The target is ribosomal silencing factor RsfS from Candidatus Enteromonas.

Target sequence: MIENSKMPNPAMEMSPQAKEICDFLDERKAEDIAIFDVSGISPFATYYVIATAPNHRALGAIAELLEDKLEQEGLIRGKAEGTSDSGWIIVESEDVIVHLFTSVNRKEFALEDLIAKIAGESKSRADAEN

Starting binder sequence: MDEAEELFKEVDELIEKLGPKAKRLSQLNFWVDIAKKYFKDDPEDKKIAIKFLKMALPIVESALQ

Modelled complex:
Amino acid sequence: MIENSKMPNPAMEMSPQAKEICDFLDERKAEDIAIFDVSGISPFATYYVIATAPNHRALGAIAELLEDKLEQEGLIRGKAEGTSDSGWIIVESEDVIVHLFTSVNRKEFALEDLIAKIAGESKSRADAEN
Amino acid sequence: MDEAEELFKEVDELIEKLGPKAKRLSQLNFWVDIAKKYFKDDPEDKKIAIKFLKMALPIVESALQ
């Protein structure tokens, strides 16, 4: 599996929580695990972790196990968004938001494209009120 | 009406139907709002928004249940 970092800042370091989540996902057979620094885009978290589940059943199972793990550690920050049938599940923790996709949805990976586009434009443009 | 505008309208209508349940989709809603603001004019940006909205729609639909 190739981890694909889209971070534009080479000085950024992955937090222990983000690393633990990535390792957990890898152990559970999630694929193409990528991490993004979204602190300049999202007010909710420092990192997004994006990964692919092999199928809809695995998607639901991995998300549930991750939710349970984070809840036991006191890190869970709400209920997961999406279901195994939706092909996209979002699990929010204190520092990291995890986006799990089926392979089909990951091939049309719009969220990663959206993040990359906004990150590029945010660097070149001040956020203007006018 | 182009496809991006139709998808934004459809997602907006479903989120409004959620009422108080919309709080349960805070992460999804954040990106829907970003996509609406950022990607409505340029054709290449619209392609990105369309892909995103097509993936978002089933999540909103399942939350209505």

All structures and changes in binding described here are computed predictions that no measurement has confirmed.

## Design 1

Is P58H expected to increase the binder's affinity for the target? P58, in the binder's fourth helix, rests against target S86.

Yes, an increase is expected, and this design becomes the parent sequence, the basis for further mutations. The pose shifts, and H58 hydrogen-bonds to the backbone of target S86 while reaching W88 and F109. A polar ring probably suits this mix of backbone and aromatic side chains.

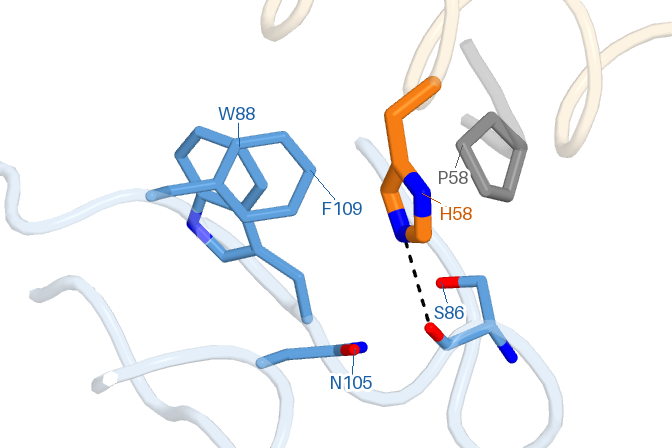
P58H near target S86, W88 and F109, with the old side chain gray, the new one orange and target residues blue. Dashes in these pictures mark polar contacts in a single prediction; the discussion ignores those that don't recur across predictions.

## Design 2

In short, what should L25K+F52S+S62H do to binding? Loop residue L25 touches target E81. In the fourth helix, F52 lies against target L114 and I118, and S62 grazes G82, T83 and S86.

Binding is expected to fall sharply, so the parent stays. K25 forms a salt bridge with target E81 and H62 meets G82, but S52 hardly reaches L114. Lost hydrophobic packing may contribute, as may the loss of backbone hydrogen bonds from binder S26 and Q27 to target E81.

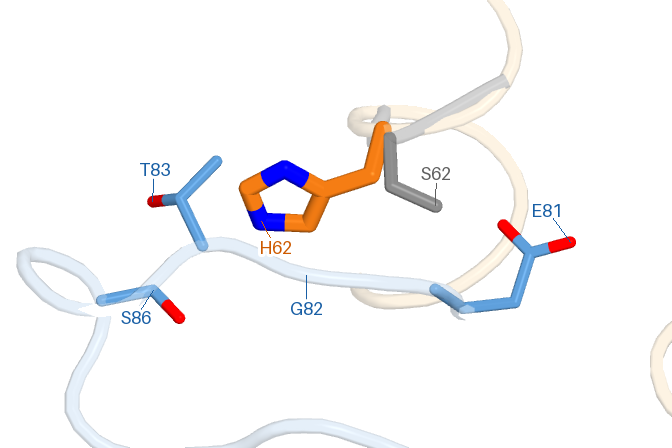
S62H near target E81, G82, T83 and S86, with the old binder overlaid on the new pose.

## Design 3

Might W31F+I34M+K51R bind more poorly? In the third helix, W31 contacts target W88, I90 and H99, while I34 has no lasting contact. K51, in the fourth, touches target L114.

No; it is predicted to bind better and becomes the parent. F31 sits against target W88 and L111, M34 reaches I118, and R51 adds hydrogen bonds to the backbone of F109 and A110. Either hydrophobic fit or arginine's polar reach could help.

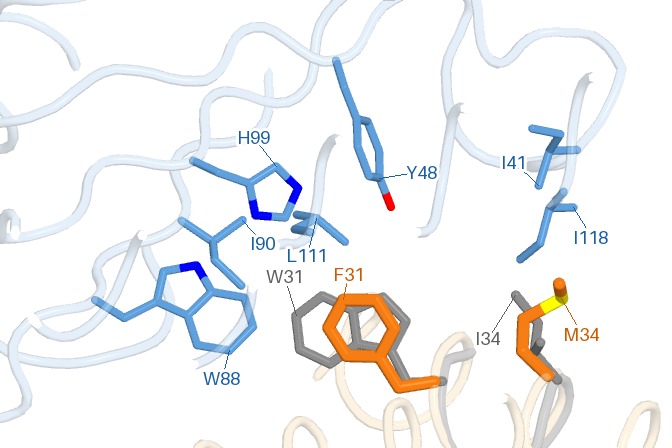
W31F+I34M with target W88, I90, H99, L111 and I118.

## Design 4

Is Q27P expected to raise affinity? Q27, in the third helix, hydrogen-bonds to target Y48, makes a backbone hydrogen bond with E81, and touches I90 and I97.

No; a decrease is expected, and Q27 stays. P27 nestles among target I90, E92, I97 and H99 but makes neither bond. Proline has no hydrogen-bond donor, which may explain the cost.

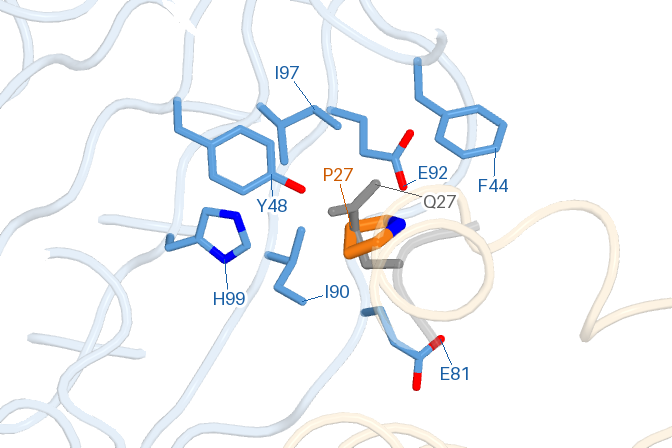
Q27P with target Y48, E81, I90, E92, I97 and H99.

## Design 5

What is the expected effect of F30A? F30, in the third helix, covers the target loop from I41 to F44.

Little change in binding is expected, and the parent is kept. A30 makes no steady contact, suggesting that the ring's packing here contributes little.

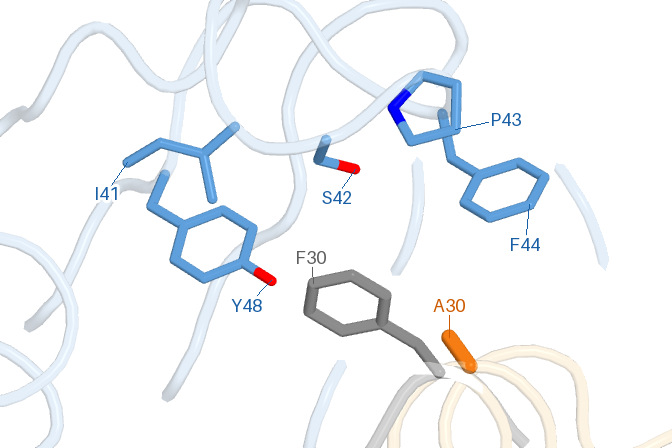
F30A beside target I41, S42, P43 and F44.

## Design 6

Might Q27D+Y38E weaken binding? Q27 bonds to target Y48 and E81, and Y38, in the third helix, leans on target I118.

Yes, poorer binding is expected, so both are dropped. D27 keeps the bond to target Y48, but the backbone bond to E81 goes. E38 still touches I118 and lies near E121. Added negative charge may sit badly among the target's glutamates.

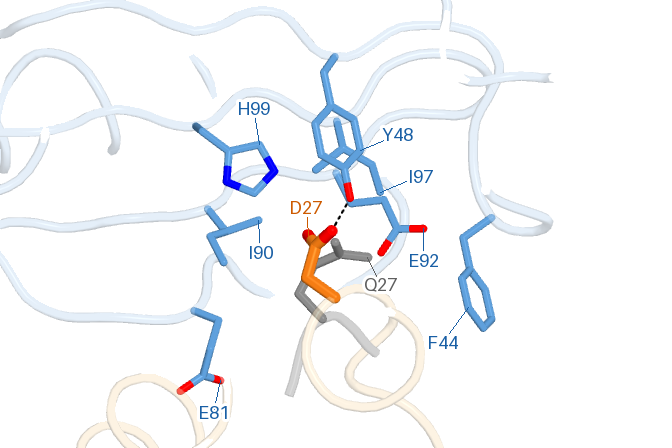
Q27D with target Y48, E81, I90, E92, I97 and H99.

## Design 7

Is K47E+M55P+H58F expected to improve affinity? All lie in the fourth helix. K47 has no stable contact, M55 touches target W88, F109, L111 and L114, and H58 bonds to the S86 backbone.

No; a decrease is expected, and the parent stands. E47 also finds no partner, P55 loses target L111 and L114, and F58 keeps the packing without the hydrogen bond. Either loss could matter, as could proline straining the helix.

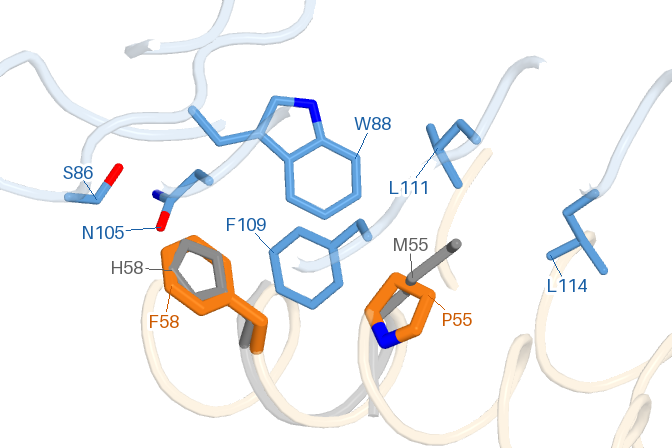
M55P+H58F with target S86, W88, F109, L111 and L114.

## Design 8

Briefly, how should Y38F+R51N affect binding? Y38 touches target I118, while R51 bonds to the backbone of F109 and A110 and lies along L114.

They are expected to diminish it and are not kept. F38 and N51 retain the packing, but the bonds to the target backbone vanish. That loss or the missing tyrosine hydroxyl could be responsible.

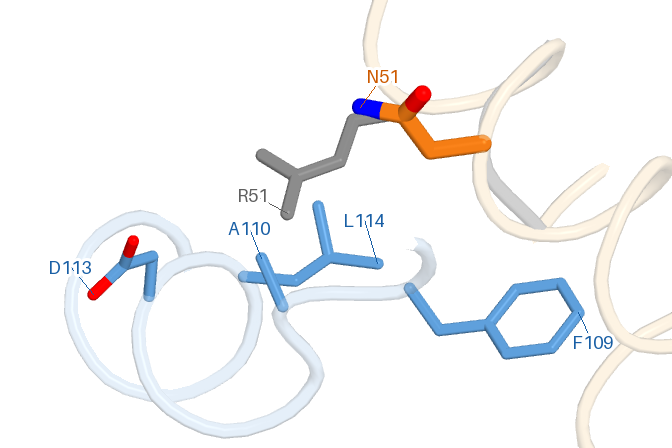
R51N near target F109, A110, D113 and L114.

## Design 9

Might Y38L+R51L, which replaces the same contacts with target I118, F109, A110 and L114, bind more poorly?

Yes, much poorer binding is expected, and the parent stays. L38 loses target I118, and L51 touches only L114. Leucine may be too short and nonpolar for one or both sites.

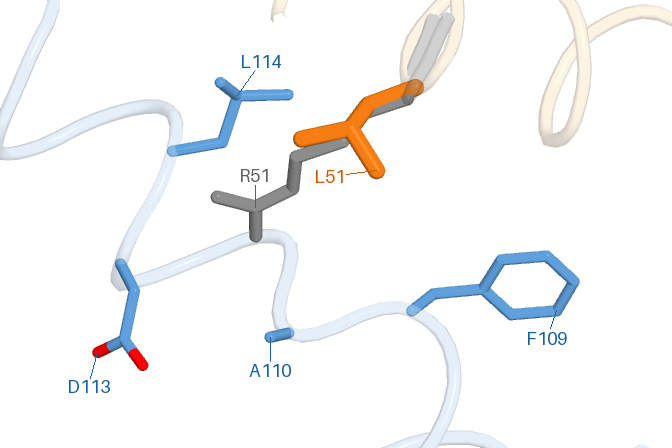
R51L near target F109, A110, D113 and L114.

## Design 10

Is F31Y expected to increase affinity? F31 sits against target W88 and L111.

No; a decrease is expected, so F31 remains. Y31 keeps only target W88, and binder M34 loses I118. The added hydroxyl probably fits poorly in these hydrophobic surroundings.

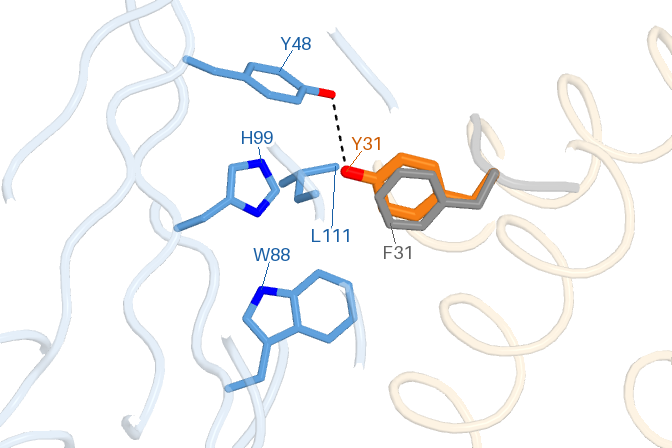
F31Y with target Y48, W88, H99 and L111.

## Design 11

What should E61K+S62A do to binding? Late in the fourth helix, E61 has no steady contact and S62 brushes target G82, T83 and S86.

They are expected to enhance it, giving a new parent. A62 settles against target G82, though binder F31 and M34 lose target L111 and I118. K61 has no steady contact either. Alanine's helix preference or the charge reversal may help; the contacts alone do not explain the gain.

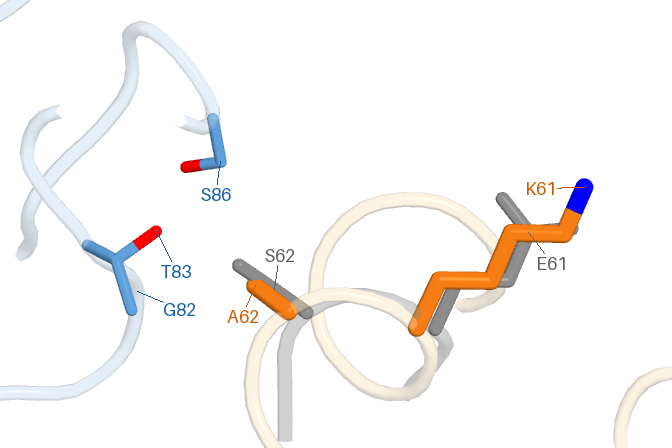
E61K+S62A near target G82, T83 and S86.

## Design 12

Might Y38R, which removes the ring lying on target I118, weaken binding?

No; binding is predicted to be similar, and the parent is retained. R38 forms a salt bridge with target E121, which plausibly offsets the lost packing.

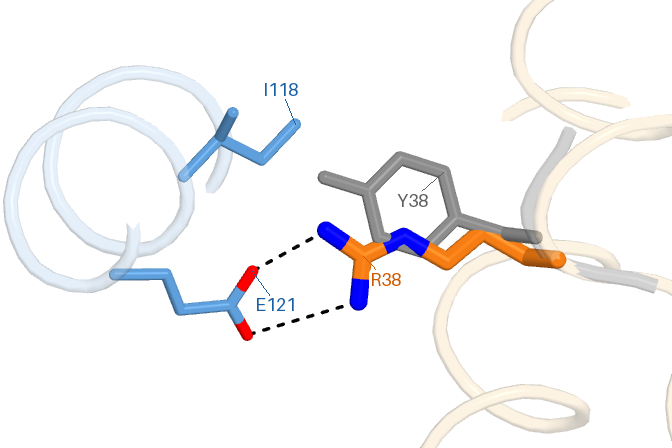
Y38R with target I118 and E121.

## Design 13

Is S26T+L28M expected to raise affinity? Early in the third helix, both residues make backbone hydrogen bonds with target E81, and S26 also bonds to E92.

Yes, an increase is expected, and this becomes the parent. Both bonds to target E81 persist, while T26 trades E92 for contact with F44. Threonine's methyl group may suit that ring, although M28 could also contribute.

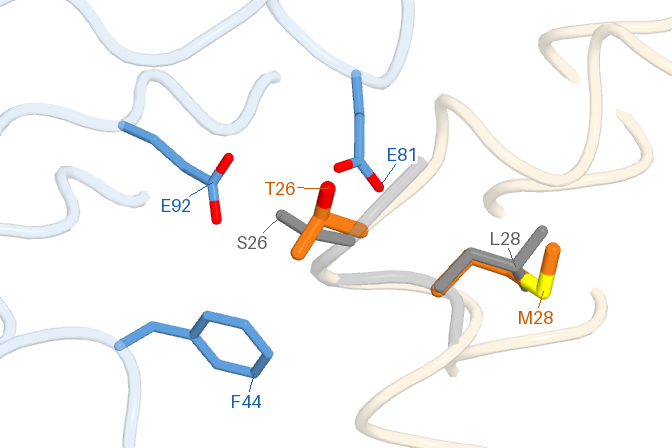
S26T+L28M with target F44, E81 and E92.

## Design 14

What is the expected effect of F30Y+R51Y? F30 covers target S42, P43 and F44, and R51 bonds to the F109 and A110 backbone.

Binding is expected to drop steeply, so neither is kept. Y30 gains a hydrogen bond to the backbone of target I41, but Y51 touches only L114, and binder Y38 loses target I118. A bulky ring at 51 may fit poorly, though its effect is not isolated.

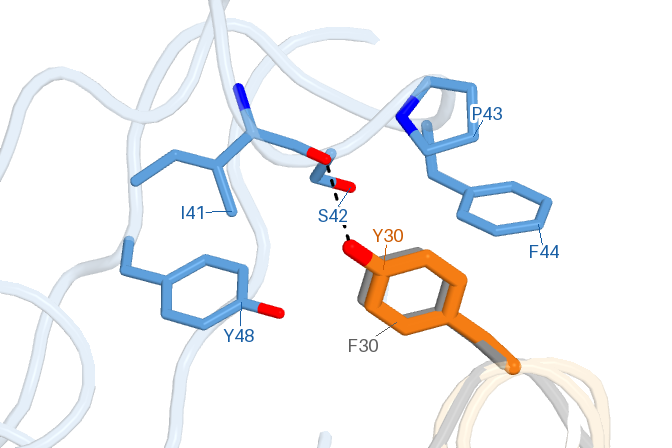
F30Y beside target I41, S42, P43 and F44.

## Design 15

Might D45E+R51E bind more poorly? D45, in the fourth helix, sits near the like-charged target E121, while R51 holds the F109 and A110 backbone.

No; similar binding is expected, and the parent stays. E51 keeps only target L114. E45 remains near E121 but gains a salt bridge with R125. That bridge may compensate, or arginine's hydrogen bonds may matter less than they seemed to.

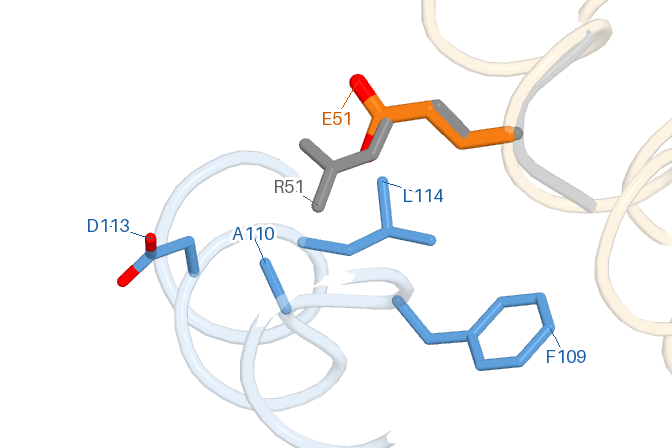
R51E near target F109, A110, D113 and L114.

## Design 16

Is R24F+I48N expected to increase affinity? R24, in the second helix, skims target E81, and I48, in the fourth, contacts L114 and K117.

No; little change is expected, and neither is carried forward. F24 remains peripheral. N48 keeps target L114 and hydrogen-bonds to K117, perhaps an even exchange for isoleucine's packing.

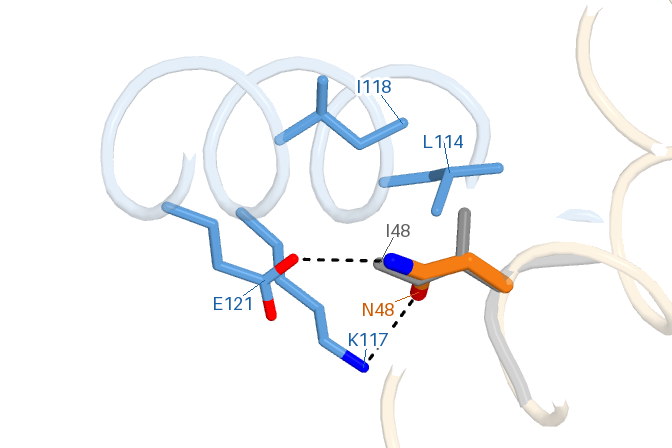
I48N with target L114, K117, I118 and E121.

## Design 17

In brief, what should Y38M+D42Q+A62H do? Y38 touches target I118, loop residue D42 has no lasting contact, and A62 lies lightly against target G82, T83 and S86.

They are expected to diminish binding, so the parent holds. M38 and Q42 find no steady partner, and H62 meets target S86. Binder residues 26 and 27 lose their backbone bonds to target E81, as in the earlier design containing H62, hinting that a large residue here displaces the binder.

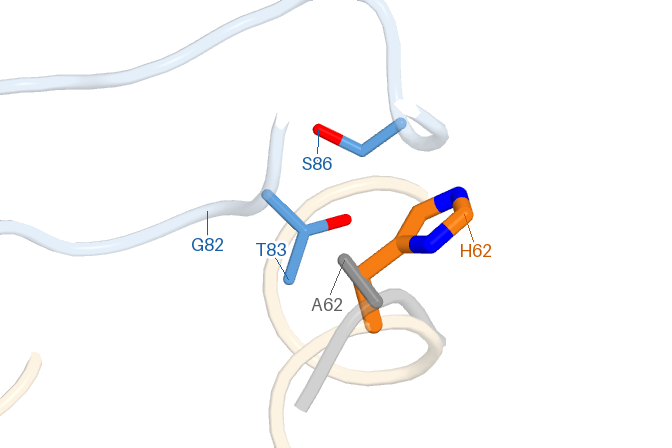
A62H near target G82, T83 and S86.

## Design 18

Might Q27F+F52H weaken binding? In this parent, Q27 hydrogen-bonds to target E92 and E81 and touches I90, while F52 lies on L114 and I118.

Yes, poorer binding is expected, and both are dropped. F27 packs more widely and keeps the backbone bond to target E81, but not the bond to E92. H52 loses target I118. Losing a polar side chain at 27 or a hydrophobic one at 52 could explain the result.

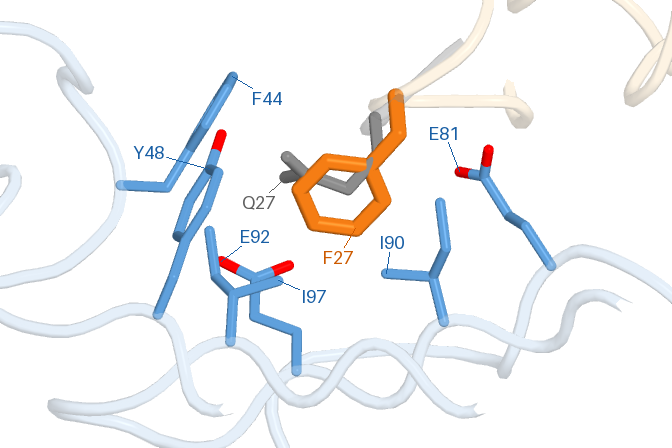
Q27F with target F44, Y48, E81, I90, E92 and I97.

## What RsfS wants from a binder

The best design overall is design 13, which carries S26T+L28M+W31F+I34M+K51R+P58H+E61K+S62A. It has a confidently modelled interface and is predicted to bind far better than the starting binder.

Final binder sequence: MDEAEELFKEVDELIEKLGPKAKRLTQMNFFVDMAKKYFKDDPEDKKIAIRFLKMALHIVKAALQ

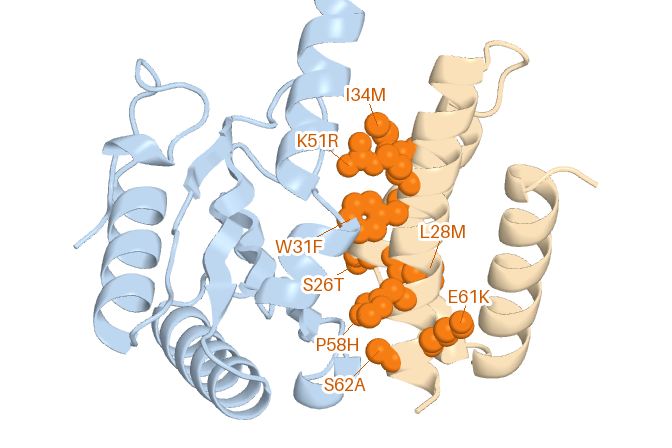
The final complex, with the target pale blue, the binder pale orange and side chains that differ from the start as orange spheres.

The predictions favor a binder whose residues 26 to 28 make backbone hydrogen bonds with target E81, with glutamine at 27. They favor hydrophobic F31, F52, M55 and I59 across the target surface formed by W88, I90, F109, L111, L114 and I118. At its edge, H58 combines ring packing with a bond to the S86 backbone.

Binder position 51 does best with a long, charged side chain such as arginine, and 62 with a small one such as alanine. Position 38 suits tyrosine against target I118 or arginine against E121. Position 30 tolerates alanine, and 48 appears to tolerate asparagine.

The predictions disfavor proline at 27 and tyrosine at 31. Less certainly, since these came with other mutations, they argue against aspartate or phenylalanine at 27, leucine at 38, polar residues at 52, leucine, tyrosine or asparagine at 51, proline at 55 and histidine at 62.